Binder edits against an antibiotic biosynthesis monooxygenase-like protein

Target, an antibiotic biosynthesis monooxygenase-like protein from Sphingomonadales: MSYTVFATIPVKKEHMDAACNAVAAIVPATRGEEGCIAFEPRRAADGSSTIMIFEEWADRDAFDFHHAQDYTKDVFAKYENWLQSAPELVEVKALEG

Starting design, a 63-residue minibinder: REVPEELRRHPAFQELLRELGREPADVEISYMSVGFVQFELAGRVYIWKRDEEGKVHLLPPAL

Computed backbone of the complex, before any changes:
């Protein structure tokens, strides 16, 4: 059963460019993980300093594996100084159509 | 290394330990500074952070 989430990361304006670069830098390694079905980070188009990521994982273990990788943890450490407010992580299911 | 006292006493952290049947010694700290701890417990990553108002949160691993 796949595990699909939307992540929302509110970032302080003065750190937004650095945060976007750091997230973009882990995309190739993240998409190369065996259990990664989708990892699609985006920034808000309206000028707000929010990073949004659509993520789909083969299962919950694949999600946990991604977050345990050194490159992921290195970005997490930067949250100490970069976050404007608490991130959100919302599990979603596909709409059948 | 050792879980900071503020985290050890935090109700959400204590509940997490109880739910998993684990002890503070089972925590592996990946990164730590004043008011910010990134740790692993039972194969999952957690972030504990004190905000600018002094309120403490256990944040989801959003990345």
């Amino acid at each position: 059963m796949s595990y699909t989430v939307f992540a929302t990361i509110p970032v302080k304006k003065e750190h937004m460019d650095a945060a976007c670069n750091a997230v973009a830098a882990i995309v190739p390694a993240t998409r190369g993980e065996e259990g990664c079905i989708a990892f699609e980070p985006r920034r808000a188009a309206d000028g707000s300093s929010t990073i949004m990521i659509f993520e789909e994982w083969a299962d919950r273990d694949a999600f946990d594996f991604h977050h345990a990788q050194d490159y992921t943890k290195d970005v997490f450490a930067k949250y100490e100084n970069w976050l404007q407010s608490a991130p959100e992580l919302v599990e979603v299911k596909a709409l059948e159509g | 290394r050792e879980v900071p006292e503020e985290l050890r006493r935090h109700p959400a952290f204590q509940e997490l330990l109880r739910e998993l049947g684990r002890e503070p010694a089972d925590v592996e700290i990946s990164y730590m500074s004043v008011g910010f701890v990134q740790f692993e417990l039972a194969g999952r990553v957690y972030i504990w952070k004190r905000d600018e108002e002094g309120k403490v949160h256990l944040l989801p691993p959003a990345l």

The site is mostly helical. The binder lays its strands across target F76, A77 and Y79, with charged target residues K12, R60, D64, K73 and E80 around them. Its last strand runs past target A86, P87 and L89, and its C-terminal tail reaches toward target V23, I26 and V75.

All structures and binding effects here are computed estimates that would need confirming by experiment. Each variant is made from, and compared with, the best design so far, called the reference. Edited positions always belong to the binder.

1. Variant V45→S is predicted to preserve affinity. In the third strand, valine rests against target H67 and F76, whereas serine only grazes H67. Binder Q38 gains a hydrogen bond to the backbone of target K73, which may offset the lost packing. The starting design remains the reference.

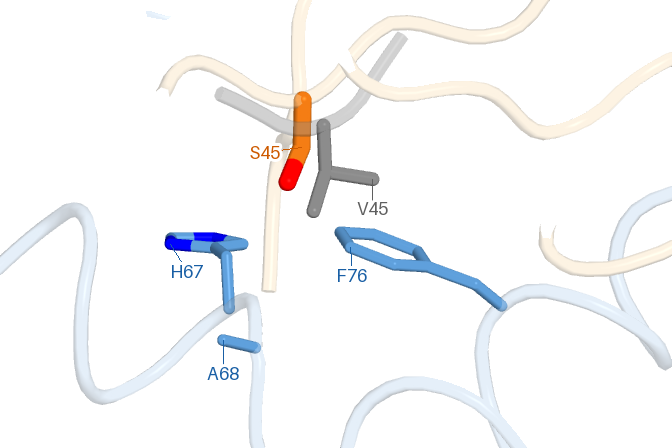
V45→S beside target H67, A68 and F76, with the old side chain gray, the new one orange and target residues blue. Each close-up shows one of several predicted models, with close polar atoms joined by dashes; the text goes by what most predictions agree on, which may be fewer bonds.

2. With Q38→L, modelled binding stays about where it was. This second-strand glutamine lies against target K73 and F76 and hydrogen-bonds to the backbone of A77. Leucine cannot make that bond, and meets target H67 and F76 with the binder docked differently. The tie is thus between different arrangements, and the edit is not kept.

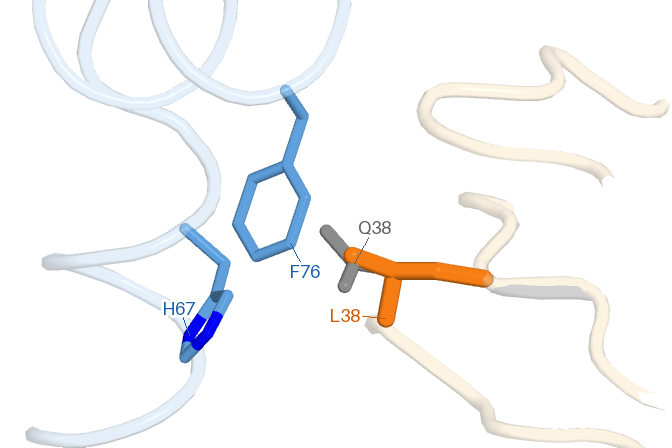
Q38→L with target H67 and F76, the old binder laid onto the new pose.

3. The binder bearing S30→D outperforms the reference in the predictions. Serine in the first strand hardly reaches target K73, while aspartate sits against it and forms a salt bridge, the likely source of the gain. Binder Q38 also trades its packing against that lysine for a hydrogen bond to its backbone. D30 is carried forward.

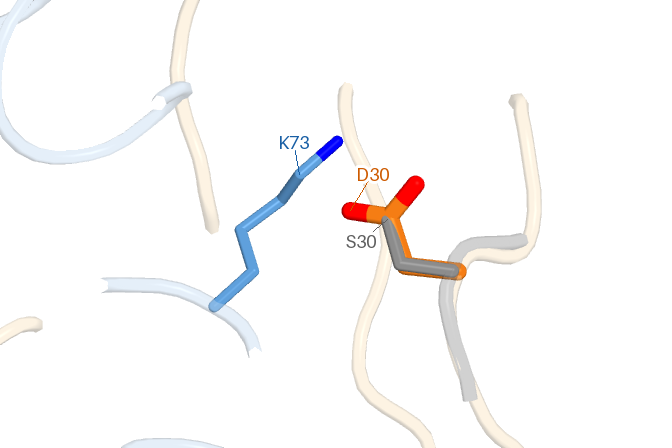
S30→D next to target K73.

4. P60→Q is predicted to lower affinity sharply. The fourth-strand proline makes only glancing contact with target P87, E88 and L89, yet with glutamine the binder cannot be placed reliably. Such light contacts hardly explain the loss; perhaps the rigid proline helps aim the tail at the target. P60 stays.

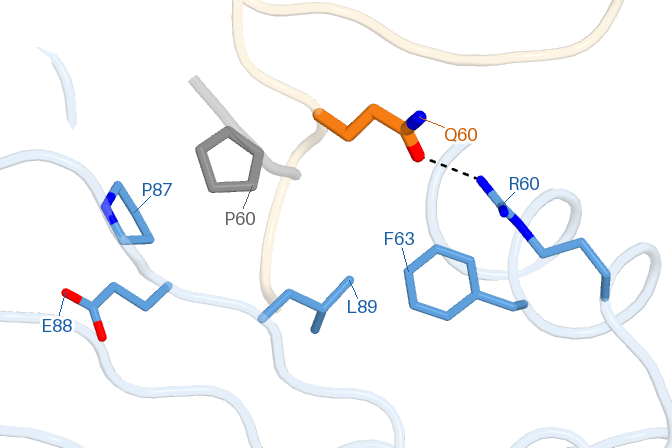
P60→Q among target R60, F63, P87, E88 and L89.

5. When it comes to Q38→I, computed binding gets much worse. In the reference, glutamine hydrogen-bonds to the backbone of target K73 and A77 and leans on F76. The isoleucine variant has no dependable bound structure. Losing those bonds may matter, but leucine also lacks them and was tolerated in the starting design, so side-chain shape or sequence context probably contributes. The edit is dropped.

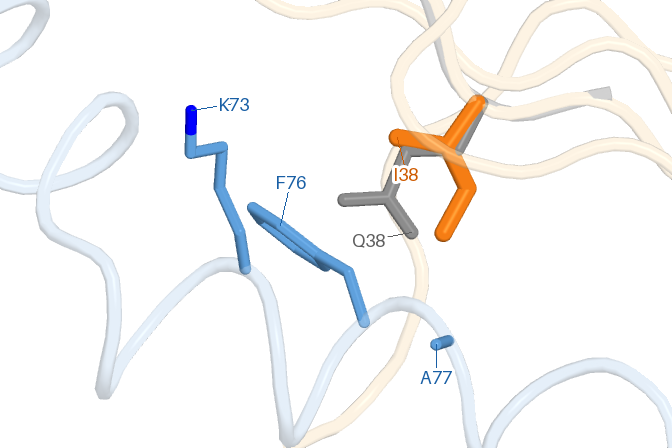
Q38→I laid onto the earlier pose, with target K73, F76 and A77.

6. The binder carrying Q38→E is expected to underperform the reference. Glutamate is about the size of glutamine, but is charged and cannot donate hydrogen bonds to the backbone of target K73 and A77. A charge beside target F76 may be costly, although no trustworthy pose emerges to check this. The reference keeps Q38.

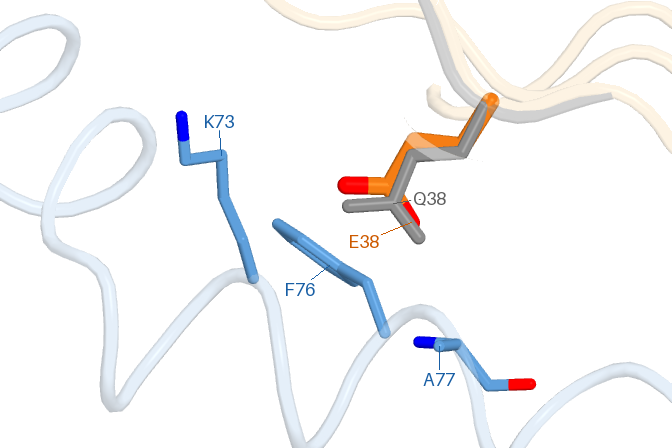
Q38→E superimposed on the earlier pose, near target K73, F76 and A77.

7. Variant V56→P is computed to enhance affinity. Neither residue at this fourth-strand position keeps steady contact with the target. Elsewhere, binder Y31 gains packing against target E80, and binder A62 loses it against target P87. The contacts leave the gain unexplained, and it may be indirect. P56 joins D30 in the reference.

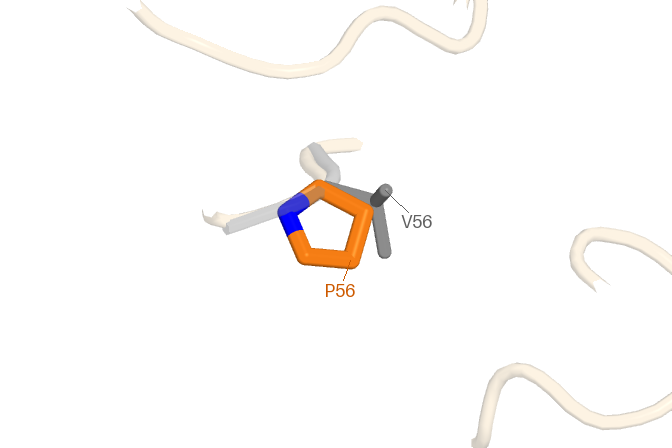
V56→P, with no target residue near enough to draw.

8. With S33→L, R44→D and L63→Q together, predicted binding falls steeply. In the reference, binder S33 hydrogen-bonds to target E80, binder R44 forms a salt bridge with target D64 close to R60, and binder L63 nestles among target V23, I26, T72, V75 and F76. The edits remove a hydroxyl, reverse a charge and make a hydrophobic anchor polar. No convincing complex results, and the blame cannot be divided. None is kept.

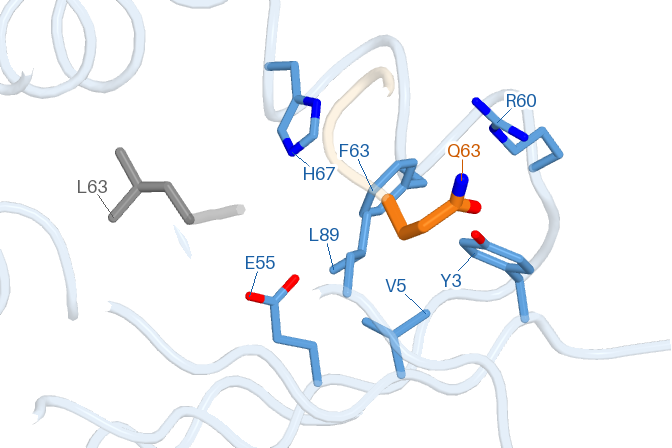
L63→Q laid onto the earlier pose, with target residues including E55, R60, F63 and H67.

9. The binder bearing Y31→R, Q38→E and K49→F is modelled as far weaker than the reference. Binder Y31 had contacted target A77 and hydrogen-bonded to E80, binder Q38 had bonded to the helix backbone, and binder K49 had lain along target E80 and L83. The variant's placement is too uncertain to read new contacts. Q38→E was unfavorable alone, but the share of the other edits is unknown. All are discarded.

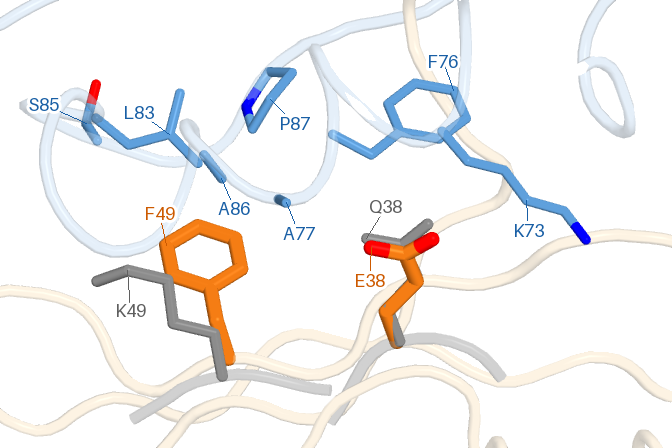
K49→F and Q38→E, with target residues including K73, F76, L83 and P87.

10. L59→F comes out as affinity-enhancing in the predictions. Leucine in the fourth strand covers target A86 and P87, and the larger ring extends to L83 as well, plausibly covering this nonpolar loop surface more fully. Binder P61 gains contact with target Y79 but gives up its packing and backbone hydrogen bond with target H67, while binder I47 leaves target F76. F59 is carried forward.

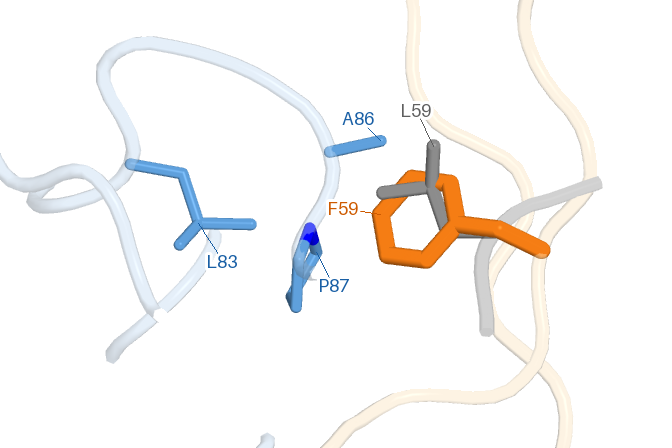
L59→F against target L83, A86 and P87.

11. For I47→E, E52→D and A62→M combined, computed binding gets much worse. Beforehand, binder I47 touches target Y79, binder E52 pairs with target K12, and binder A62 sits against target L89 with its backbone bonded to Y79. Afterward there is no reliable docking. A charge against an aromatic ring, a shorter reach to the lysine or crowding at the tail could each be responsible. The reference is unchanged.

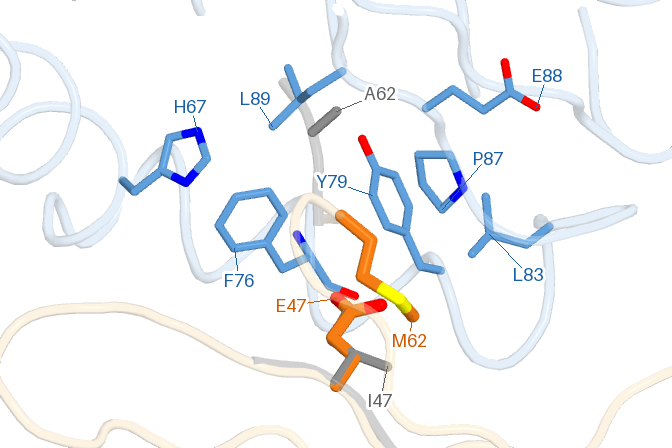
A62→M and I47→E laid onto the earlier pose, with target residues including F76, Y79, P87 and L89.

12. The binder with V45→L falls far behind the reference in predicted binding. Leucine touches target H67 and F76, just as valine does. Binder I47, K49 and H57 pick up target F76, L83 and A86 respectively, while binder Y31 and P61 lose target A77 and Y79. That exchange does not obviously explain so large a drop. Since serine was tolerated earlier, extra bulk may be the problem. V45 stays.

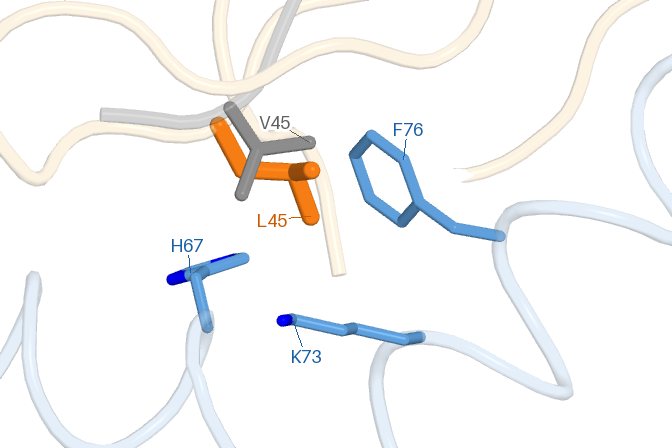
V45→L beside target H67, K73 and F76.

13. The variant combining S33→Y, F36→Y and R44→D is predicted to lower affinity greatly. Binder S33 had hydrogen-bonded to target E80, binder F36 had covered target A77, Y79 and E80, and binder R44 had paired with target D64. No credible pose remains. The tyrosines may crowd the helix, and the aspartate may repel target D64, but neither effect is isolated. The set is rejected.

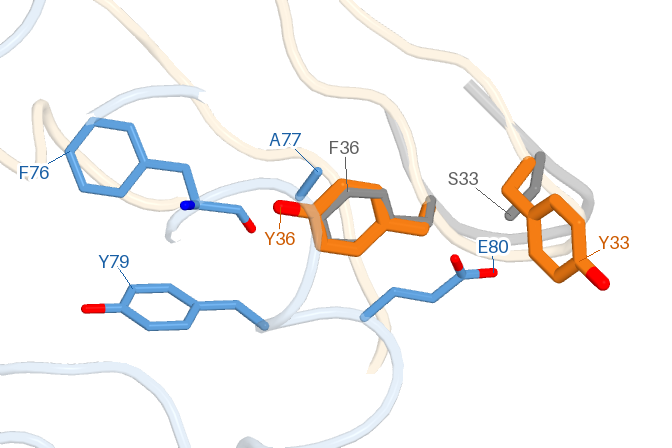
S33→Y and F36→Y superimposed on the earlier pose, with target F76, A77, Y79 and E80.

14. As for E52→K, modelled binding gets far worse. This loop glutamate forms a salt bridge with target K12. Lysine finds no lasting partner, and the binder adopts a different pose. Replacing an attractive pair with like charges is a plausible cause, and E52 is retained.

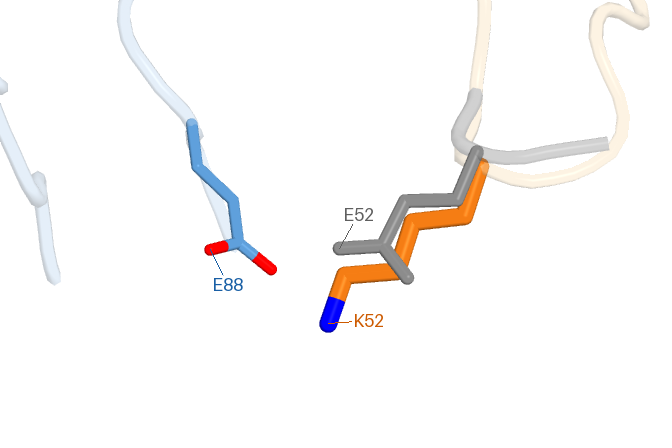
E52→K with target E88, the old binder laid onto the new pose.

15. The binder bearing L63→T is expected to underperform the reference by a wide margin. The terminal leucine fills the pocket lined by target V23, I26, T72, V75 and F76, with its backbone bonded to target H66. With threonine, the binder has no well-defined position. A smaller side chain carrying a hydroxyl probably suits this largely hydrophobic pocket poorly. L63 stays.

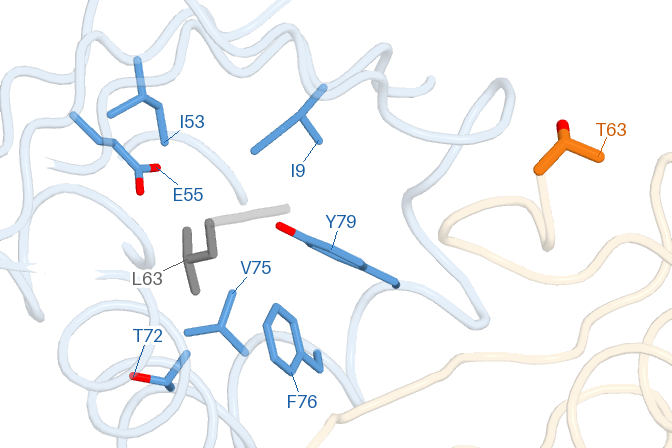
L63→T laid onto the earlier pose, with target residues including I9, T72, V75 and F76.

16. Variant E52→L is computed to be strongly affinity-lowering. Leucine cannot pair with target K12 and holds no other steady contact. The binder shifts, its D30 loses the salt bridge to target K73, and its Y31 and F36 come off target A77. Since a neutral residue also fares badly here, losing the acid seems enough to hurt, even without repulsion. The edit is dropped.

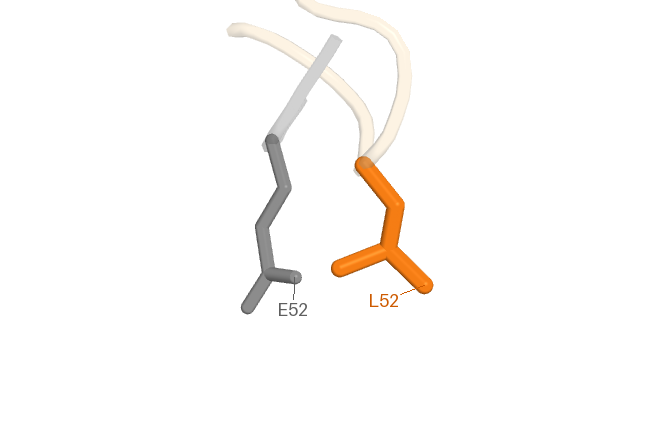
E52→L, the old binder laid onto the new pose, with no target residue close enough to show.

17. With Q38→I, F59→Y and L63→N, predicted binding drops heavily. The binder docks differently, and I38 retains contact with target F76 without glutamine's hydrogen bonds. Binder Y59 no longer holds the target's L83, A86 and P87 surface, and binder N63 is out of the hydrophobic pocket. Added polarity may disfavor both contacts, but Q38→I was already very damaging alone. None is carried forward.

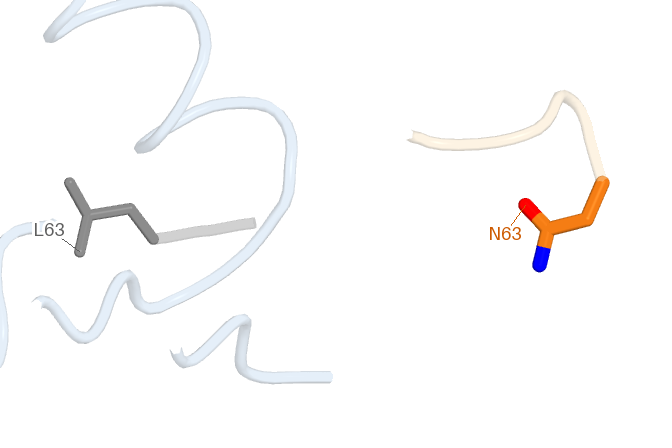
L63→N, the old binder laid onto the new pose, with no target residue within drawing range.

18. The binder bearing Q38→V, P56→A and P61→G is predicted to outperform the reference. V38 keeps contact with target F76 but loses the bonds to the helix backbone, and position 56 still has no steady target contact. Binder P61 had rested on target F76 and Y79, whereas glycine only brushes H67, F76 and L89. Meanwhile, binder I47 and K49 gain target F76 and L83 respectively, and the backbone of binder L63 bonds to target H67 again. Smaller residues and a looser tail may let their neighbors settle, though no single edit can take the credit. All three enter the reference.

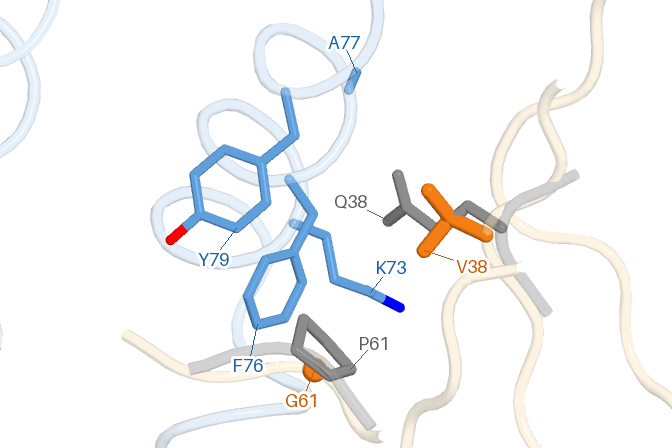
Q38→V and P61→G with target K73, F76, A77 and Y79.

19. Variant L63→V is modelled as affinity-preserving. Valine keeps the backbone bonds to target H66 and H67 and stays in the pocket, exchanging target T72 for I9, while binder V45 loses contact with target H67. Valine and threonine have similar shapes, so their different outcomes suggest that nonpolar character matters more here than length. The reference keeps L63.

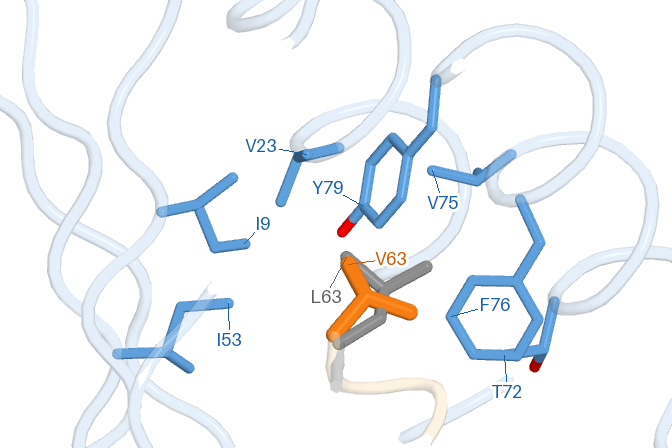
L63→V among target residues including I9, V23, T72, V75 and F76.

The best design overall is variant 18, which differs from the start by S30→D, Q38→V, V56→A, L59→F and P61→G. It is predicted to bind far better than the start, with a confidently modelled interface.

Final sequence: REVPEELRRHPAFQELLRELGREPADVEIDYMSVGFVVFELAGRVYIWKRDEEGKAHLFPGAL

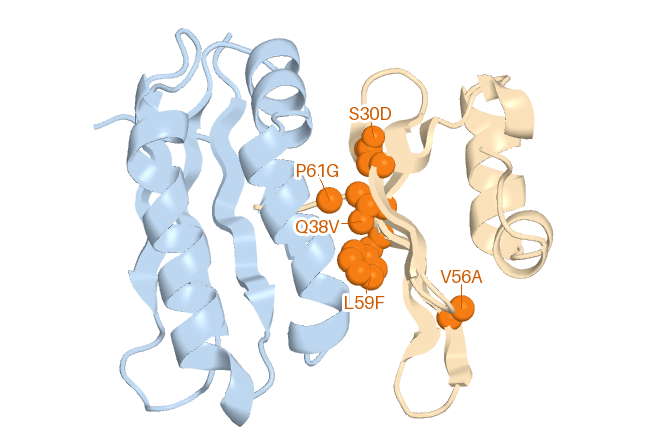
The whole final complex, target pale blue and binder pale orange, with side chains that differ from the start as orange spheres.

For this target, the predictions favor a hydrophobic center with polar partners around it. Binder F36, V38, V45 and I47 cover the helix around target F76 and Y79, and phenylalanine at 59 spans target L83, A86 and P87. Leucine or valine at 63 fills the pocket by target V23, I26 and V75, with its backbone bonded to target H66 and H67. At the rim, the predictions favor aspartate at binder position 30 for target K73 and glutamate at 52 for target K12. The best design also pairs binder Y31 and S33 with target E80, binder E40 with target K73, and binder R44 with target D64, although no variant tests these individually.

On the binder, the predictions argue against a polar side chain at 63, losing the acid at 52, enlarging V45 to leucine and replacing P60 with glutamine. Position 38 follows no simple rule: isoleucine and glutamate are disfavored, leucine is tolerated in another pose, and valine is supported only together with A56 and G61.